A nanobody against molybdenum cofactor guanylyltransferase

The nanobody covers a surface made mostly of loops on molybdenum cofactor guanylyltransferase from Alphaproteobacteria. Arginines and lysines lie there among glycines and small hydrophobic side chains, with helices and strands also contributing.

Target sequence: MIPACILAGGEARRLGGKGKALIKVSSKTLLDLVLEKLHEQVSLISINTRDKNVILNKKYVHIEDTFKDVGGAGPLAGVLSAIIWAKKVCPKSKYVLTVPVDCPFIPHDLVKNLYAATQDHRYDVIVASSNYNIHPVIAIWSVDLLSSLDLALRSGIRKIDMFTNSYDVKTINWDIKNIDPFFNINRPEDLIIANTFINS

Starting nanobody: EVQLAESGGGLVEPGGSLRLSCAASGRTFSDYDFGWGRQAPGKQRELVATIEDDGETNYVDSVKGRFTISRDNAKNTVYLQMNSLKPEDTAVYYCNAYYEEDSLSYKDSWGQGTQVTVSS

Folding the sequences together gives this model.
Amino acid sequence: MIPACILAGGEARRLGGKGKALIKVSSKTLLDLVLEKLHEQVSLISINTRDKNVILNKKYVHIEDTFKDVGGAGPLAGVLSAIIWAKKVCPKSKYVLTVPVDCPFIPHDLVKNLYAATQDHRYDVIVASSNYNIHPVIAIWSVDLLSSLDLALRSGIRKIDMFTNSYDVKTINWDIKNIDPFFNINRPEDLIIANTFINS
Amino acid sequence: EVQLAESGGGLVEPGGSLRLSCAASGRTFSDYDFGWGRQAPGKQRELVATIEDDGETNYVDSVKGRFTISRDNAKNTVYLQMNSLKPEDTAVYYCNAYYEEDSLSYKDSWGQGTQVTVSS
Repeated sequence: MIPACILAGGEARRLGGKGKALIKVSSKTLLDLVLEKLHEQVSLISINTRDKNVILNKKYVHIEDTFKDVGGAGPLAGVLSAIIWAKKVCPKSKYVLTVPVDCPFIPHDLVKNLYAATQDHRYDVIVASSNYNIHPVIAIWSVDLLSSLDLALRSGIRKIDMFTNSYDVKTINWDIKNIDPFFNINRPEDLIIANTFINS
Repeated sequence: EVQLAESGGGLVEPGGSLRLSCAASGRTFSDYDFGWGRQAPGKQRELVATIEDDGETNYVDSVKGRFTISRDNAKNTVYLQMNSLKPEDTAVYYCNAYYEEDSLSYKDSWGQGTQVTVSS
């Protein structure tokens, strides 16, 4: 069992400008839906966000980005914060899982399949894909990446794939049967699709 | 996407000042966060200052109190006021714009750079 961090930052610019974590599908927030999918797959869950309203009435560890000066924006900064948190609270774990808050349908076997690839000790990052489209934020990260990730952020790298191009990455693919398990909620049309799926 | 054009670089004596400008065109300026990075010869680029879409600013320790980043949303321009310049500030300075799009996917752009040389 490994620790996990939900990357709950990001603005919902196309959905009314509030934080994505609090956007609702049916009667549940995106954060609640992701928490429901993860809580039996991982040992500990942290939530990376700047907005404390996201964690109101929740029993999960809240973490903020470690670089509040410069270079602390975006999902890669969230990954660094996840690694730092995991090394502190689970010092025997060599890995941490990240998932985005805008992905409410992640599969129940996410951690099982990603973690299986850690057993040959060849990869720095194990990333999820669906229909062979890679989802860089849905990944298991070696905590040994801490120093190189810190340097990358300080140099202005914000895109996950720009960072991971220099490392050993394994991709684990899921087939799409009904809905893409890694379907993202970014636009009003996505909410319609998600609500239709949940109510079917 | 967004196009960035830096200006205002030049040669200045130690203790002097320069003001860098970054004109942004393309997508809506007010949605972007901006920053300034610099790269000295043979060194890796480093961010030195950032300004968020809400105006919040951040600086690295080596420039705090000397550099000021600002933005003018009406003119689509970002500025870096550099005071008390030191020889170690000599670098090519790059404007950076970044914006979160879908699924925590960041779009970013860097300008062509403007040379700042601090020399006696």

Both chains are numbered sequentially, without an antibody numbering scheme. All structures and binding effects here are computed, not measured, and may be mistaken. Mutations are in the nanobody, and each design is compared with its parent, the best design up to that point.

1. What is the verdict on N58K? Prediction: beneficial. In the binder's CDR2, Asn58 rests against target Val70, which the lysine only grazes. Elsewhere, binder Arg27 and Asp53 no longer sit near like charges on the target (Arg14 and Glu11), while binder Glu52 loses its salt bridge to target Arg50. Reduced repulsion may help, but the lysine's own contacts do not explain the gain. N58K is kept.

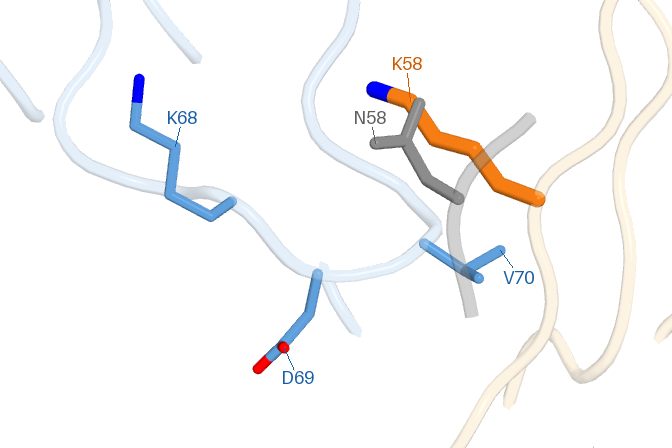
N58K beside target Lys68, Asp69 and Val70, with the old side chain gray, the new one orange and target residues blue. Throughout, dashed lines are the polar contacts of just the one model drawn; the discussion ignores those that don't recur across predictions.

2. Does N96Q improve binding, or is it a liability? Prediction: it improves binding. At the base of CDR3, Asn96 hydrogen-bonds to target Arg158, whereas glutamine bonds to the backbone of target Gly156, probably thanks to its extra reach. Binder Tyr98 picks up a hydrogen bond to Arg158, although binder Tyr106 stops packing against that arginine. N96Q joins the parent.

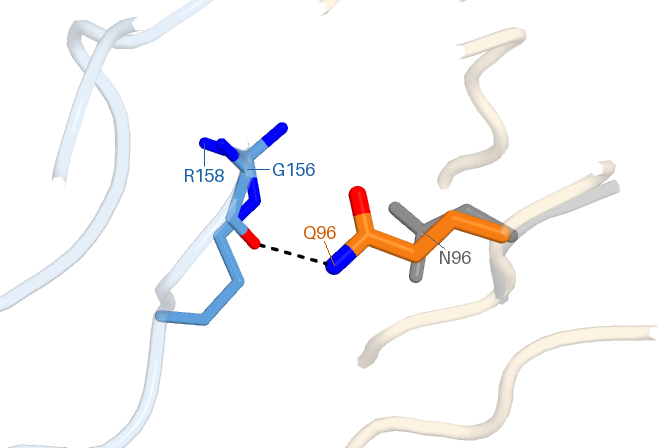
N96Q with target Gly156 and Arg158.

3. Does the Q96T variant bind less well than the parent? Prediction: yes, less well. Threonine makes no lasting contact with the target and seems too short to reach Gly156. Binder Tyr98 also loses its hydrogen bond to target Arg158, and binder Asp102 its salt bridge to target Arg187. Gln96 stays.

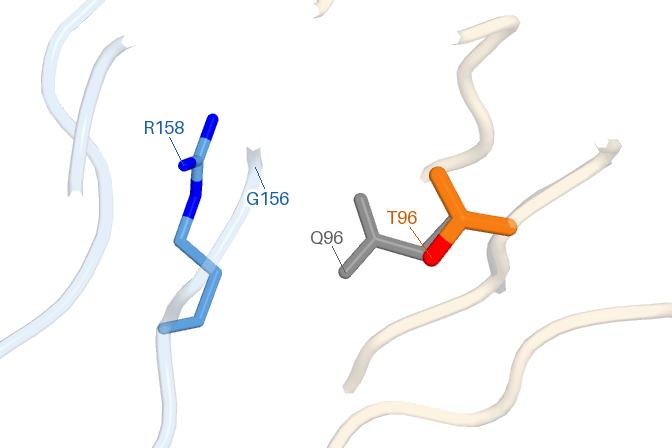
Q96T with target Gly156 and Arg158.

4. Gain, loss or no change from K58L? Prediction: a large loss. In the current parent, Lys58 lies against target Val70, near the like charge of target Arg50. Leucine merely brushes target Lys68, Asp69 and Val70. Farther away, binder Asp102 loses its salt bridge to target Arg187, and binder Ser103 lets go of target Asn184. This site may prefer a polar residue, though the local contacts hardly account for so large a drop.

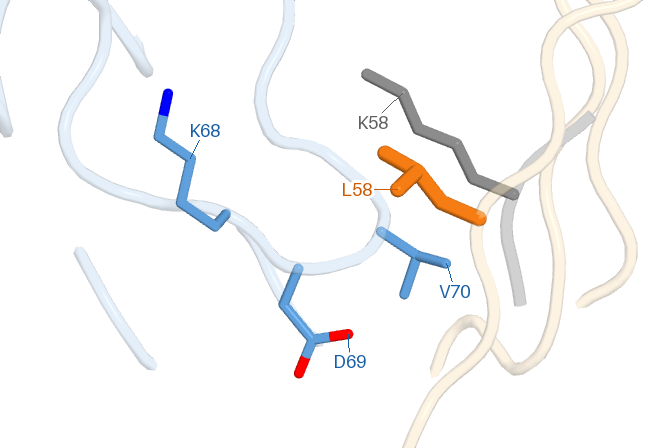
K58L beside target Lys68, Asp69 and Val70.

5. What is the verdict on Y98D? Prediction: strongly detrimental. Tyr98 in CDR3 both packs against target Arg158 and hydrogen-bonds to it. With aspartate, the binder has no reliable modelled position on the target. A negative charge might seem a natural partner for arginine, but it apparently cannot replace the ring's reach and broad surface.

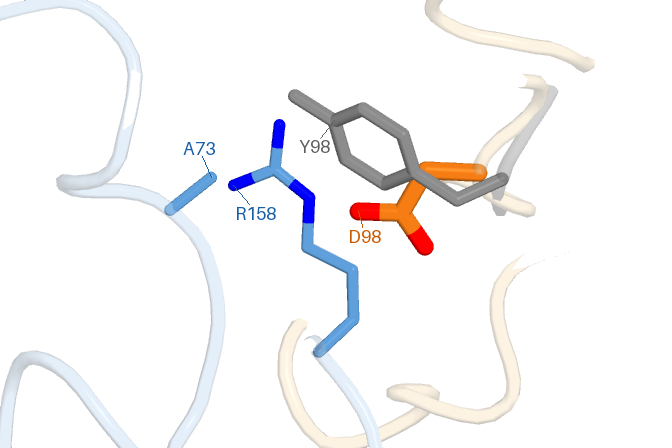
Y98D laid onto the parent's pose, with target Ala73 and Arg158.

6. Does Y59D/Y98K improve binding, or is it a liability? Prediction: it is a serious liability. No dependable binding arrangement emerges. Tyr59 in CDR2 has only a glancing contact with target Val70, while lysine at 98 would replace the ring on target Arg158 with a like charge. That makes Y98K a plausible culprit, but the effects of the two mutations cannot be separated.

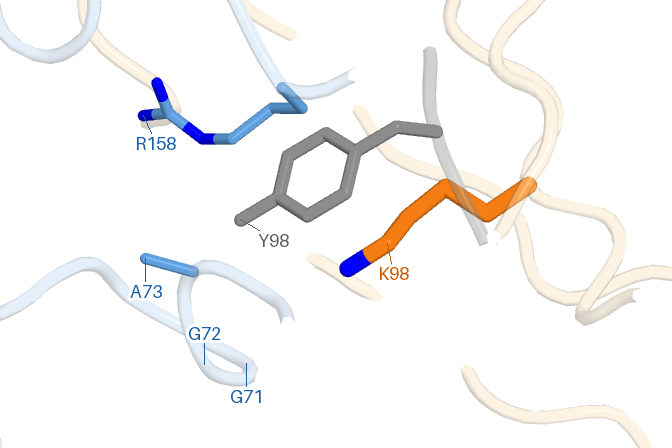
Y98K with target Gly71, Gly72, Ala73 and Arg158.

7. Does the E100R/L104M variant bind less well than the parent? Prediction: yes, far less well. In CDR3, Glu100 skims target Gly10 and Glu11, whereas arginine sits near the positive charges of target Arg13 and Arg50. Methionine trades Leu104's contact with target Leu7 for Pro100, Val137 and Asn184. The binder shifts: its Thr50 gains a hold on target Gly71, but its Tyr98 leaves target Arg158. Repulsion is a reasonable suspect, though neither mutation is tested alone.

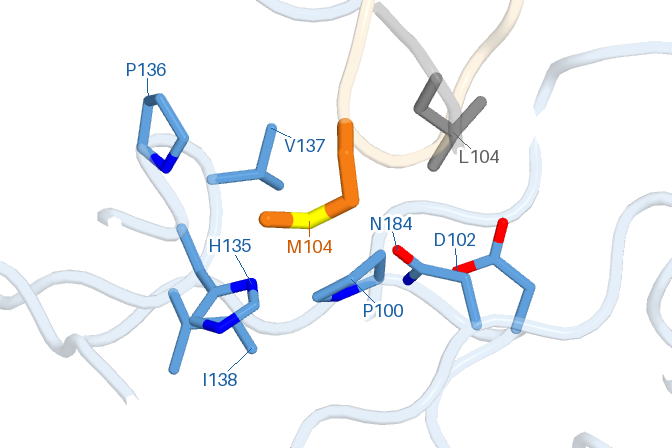
L104M among target residues including Pro100, Val137 and Asn184.

8. Gain, loss or no change from T50F? Prediction: a large loss. Thr50 in CDR2 fits against target Val70, and with phenylalanine the complex cannot be modelled with confidence. There is probably too little room for a ring against this target loop, so threonine remains.

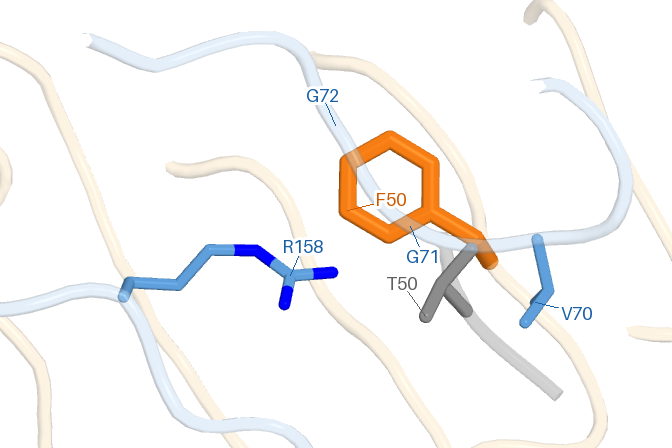
T50F with target Val70, Gly71, Gly72 and Arg158.

9. What is the verdict on E100D/D102N? Prediction: strongly detrimental. Again the binder's placement is uncertain. In the parent, Glu100 touches the target only lightly, but binder Asp102 forms salt bridges with target Arg14 and Arg187 and packs against Asn186. Asparagine keeps that shape while removing the charge, which could explain the loss, although shortening residue 100 may also contribute.

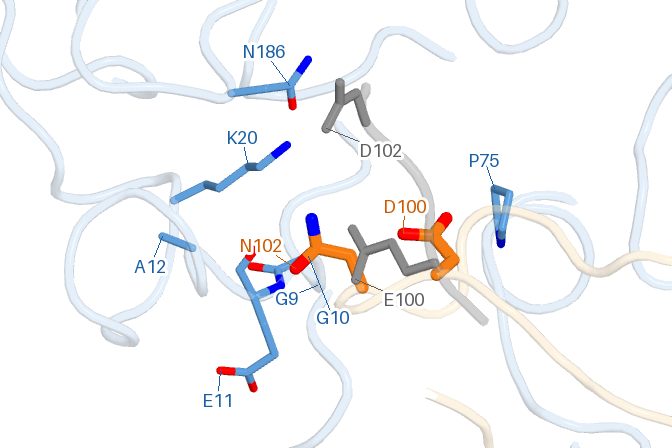
E100D/D102N laid onto the parent's pose, with target residues including Gly10, Glu11, Lys20 and Asn186.

10. Does Y106L improve binding, or is it a liability? Prediction: it improves binding. Tyr106 in CDR3 lies on target Gly74 and Pro75. Leucine keeps Pro75 and also packs against target Arg158, while the backbone of binder Ser103 gains a hydrogen bond to target Asp102. A compact aliphatic side chain may fit better between the proline and the arginine. Y106L is carried forward.

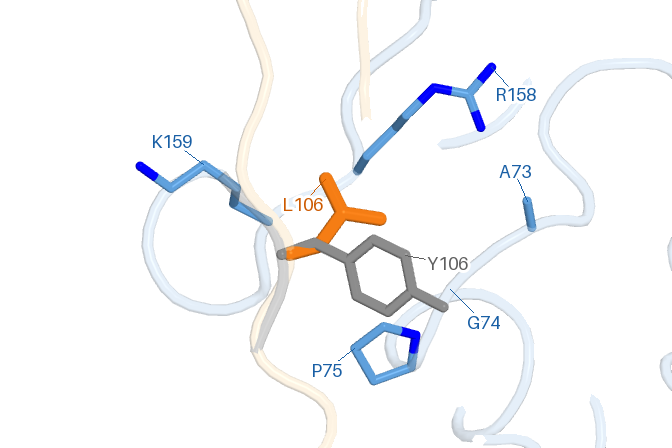
Y106L with target Gly74, Pro75 and Arg158.

11. Does the Y98N/L104Y variant bind less well than the parent? Prediction: yes, much less well. Asparagine scarcely reaches target Arg158, where Tyr98 packs. Tyrosine at 104 keeps target Pro100 and Val137 but exchanges Leu7 and Pro75 for Pro136 and Asn184. Binder Gln96 loses a hydrogen bond to target Arg158, and the backbone of binder Ser103 loses one to target Asn186. Either mutation could be responsible.

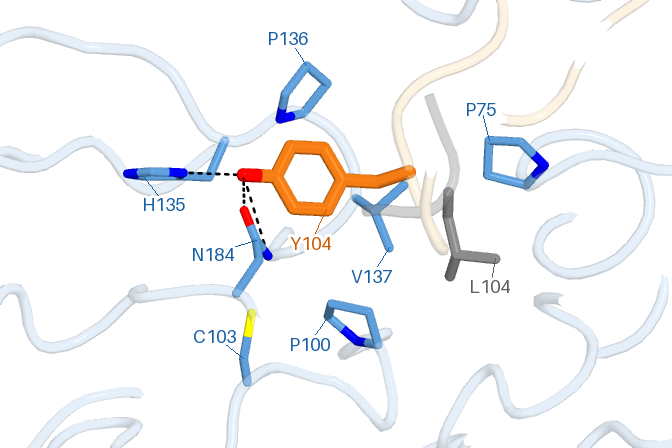
L104Y with target Pro75, Pro100, Pro136, Val137 and Asn184.

12. Gain, loss or no change from D53E/E100D? Prediction: a large loss. Both mutations preserve charge, yet no trustworthy pose results. In the parent, Asp53 of CDR2 forms a salt bridge with target Arg13 near the like charge of target Glu11, and Glu100 grazes target Gly10, Arg13, Gly74 and Pro75. E100D also appears in design 9, hinting that length matters here, but it is never tested alone.

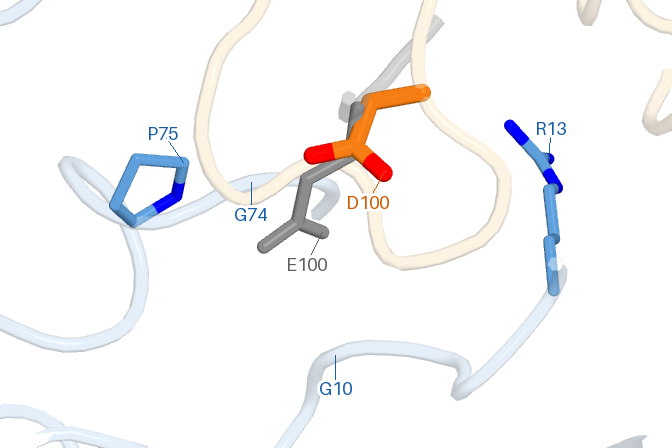
E100D laid onto the parent's pose, with target Gly10, Arg13, Gly74 and Pro75.

13. What is the verdict on L106V? Prediction: neutral. Valine still packs against target Pro75 but gives up Arg158, and the backbone bond from binder Ser103 to target Asp102 disappears. Those contacts therefore look dispensable, and the advantage of Leu106 over tyrosine may owe more to its smaller size. The parent retains leucine.

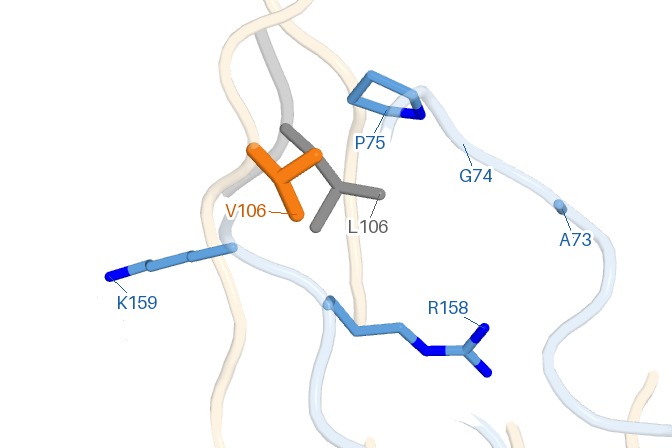
L106V with target Gly74, Pro75 and Arg158.

14. Does Y99L/L104F improve binding, or is it a liability? Prediction: it improves binding. Residue 99 in CDR3 just brushes target Arg13, as either tyrosine or leucine. Phenylalanine at 104 keeps target Leu7, Pro100 and Val137 and swaps Pro75 for target Asp102, to which binder Ser103 loses its backbone bond. The ring may fill this largely hydrophobic pocket better, but the credit belongs to the pair, and both mutations are kept.

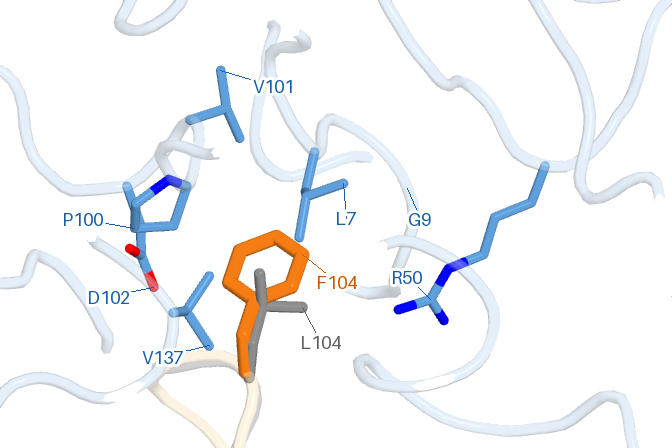
L104F among target residues including Leu7, Pro100, Asp102 and Val137.

15. Does the Q96N/F104G variant bind less well than the parent? Prediction: yes, far less well. Gln96 hydrogen-bonds to both the target Gly156 backbone and Arg158, and asparagine keeps only Arg158. Glycine at 104 makes no steady contact, leaving the pocket vacant, and binder Ser103 loses a hydrogen bond to target Asn186. A salt bridge from binder Glu52 to target Arg50 and packing of binder Leu106 on target Lys159 evidently do not compensate.

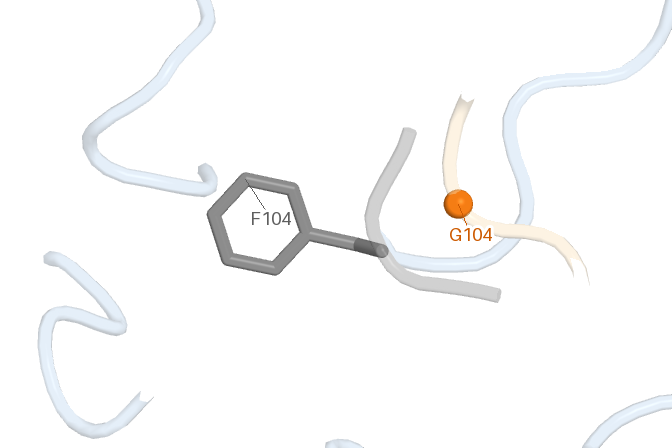
F104G with the parent laid onto the new pose, where no target residue is close enough to be drawn.

16. Gain, loss or no change from F104G alone? Prediction: a loss. In place of the ring's packing, glycine makes only faint contact with target Pro75, Val137 and Ile160. Binder Ser103 bonds to target Asp102 but loses its hydrogen bonds to Asn186. Filling the pocket seems to matter in its own right, and the steeper drop in design 15 suggests that Q96N adds a further cost.

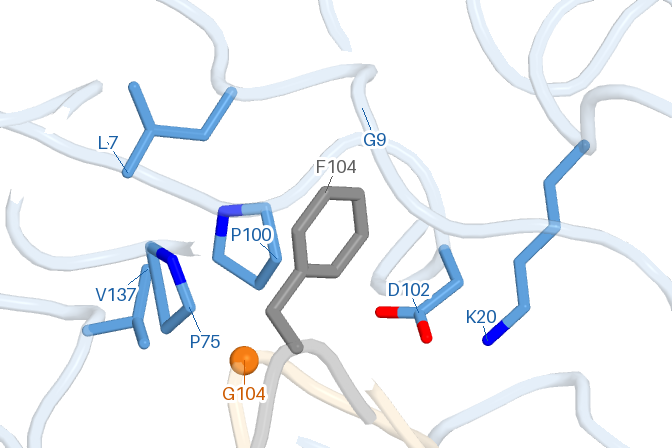
F104G with target Leu7, Pro75, Pro100, Asp102 and Val137.

17. What is the verdict on S103I? Prediction: detrimental. Ser103 in CDR3 hydrogen-bonds to target Asn184 and Asn186. Isoleucine has no hydroxyl and packs against target Gly9 and Lys20 instead, while binder Phe104 loses contact with target Asp102. Binder Gln96 gains packing on target Arg158 and binder Asp108 a salt bridge to target Lys159, but the small polar residue appears to be worth more.

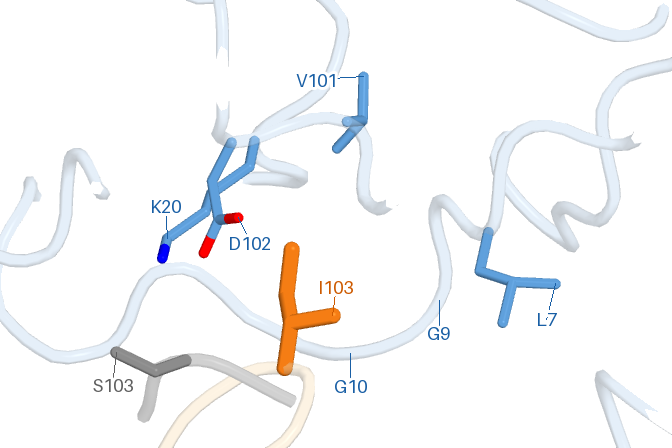
S103I with the parent laid onto the new pose, showing target Gly9, Lys20 and Asp102.

18. Does Y59F improve binding, or is it a liability? Prediction: neither, it is neutral. Both rings only skim target Asp69 and Val70, so the hydroxyl seems to contribute little. Binder Glu100 gains packing against target Gly74 without evident benefit, and the parent is unchanged.

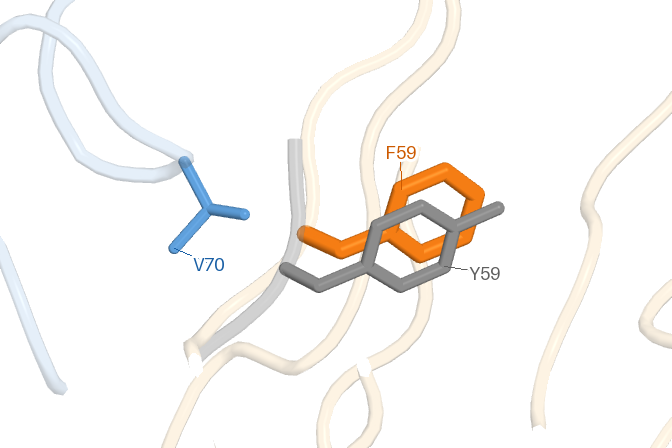
Y59F beside target Val70.

The best design overall is design 14, which carries N58K/N96Q/Y99L/L104F/Y106L. It is predicted to bind far better than the starting nanobody, and its interface is modelled with confidence.

Final nanobody: EVQLAESGGGLVEPGGSLRLSCAASGRTFSDYDFGWGRQAPGKQRELVATIEDDGETKYVDSVKGRFTISRDNAKNTVYLQMNSLKPEDTAVYYCQAYLEEDSFSLKDSWGQGTQVTVSS

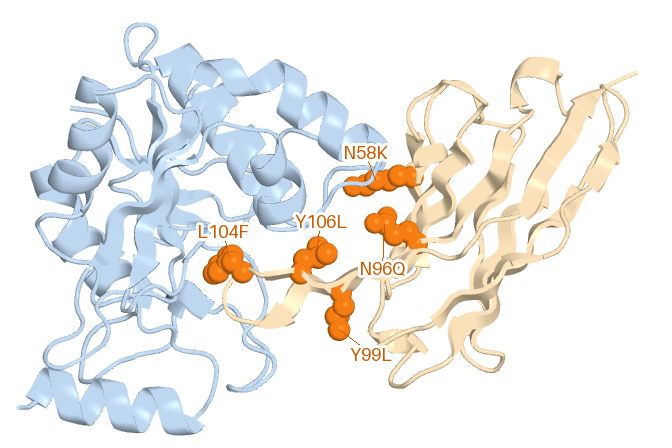
The whole final complex, with the target pale blue, the binder pale orange and side chains that differ from the start shown as orange spheres.

What does this target want from a binder? The predictions favor a CDR3 that combines hydrophobic packing with well-placed polar groups. Binder Phe104 fills the pocket lined by target Leu7, Pro100 and Val137, and leucine or valine at 106 covers target Pro75. Around target Arg158, they favor an aromatic residue at binder 98 and a glutamine at 96, long enough to reach the Gly156 backbone. Binder 103 does best small and polar, bonding to target Asn184 and Asn186. Binder Glu100 and Asp102 pair with target Arg50 and Arg14 in the final model and seem worth keeping, although they are only ever mutated in combinations.

Outside CDR3, target Val70 is covered by binder Leu47, Thr50, Lys58 and Val60, with lysine the preferred residue among those tried at 58. Position 59 accepts tyrosine or phenylalanine. The predictions argue against a bulky ring at 50, leucine at 58, shorter residues at 96, loss of the ring at 98, isoleucine at 103 and glycine at 104. Less certainly, they also discourage new positive charges in CDR3 facing the target's arginines.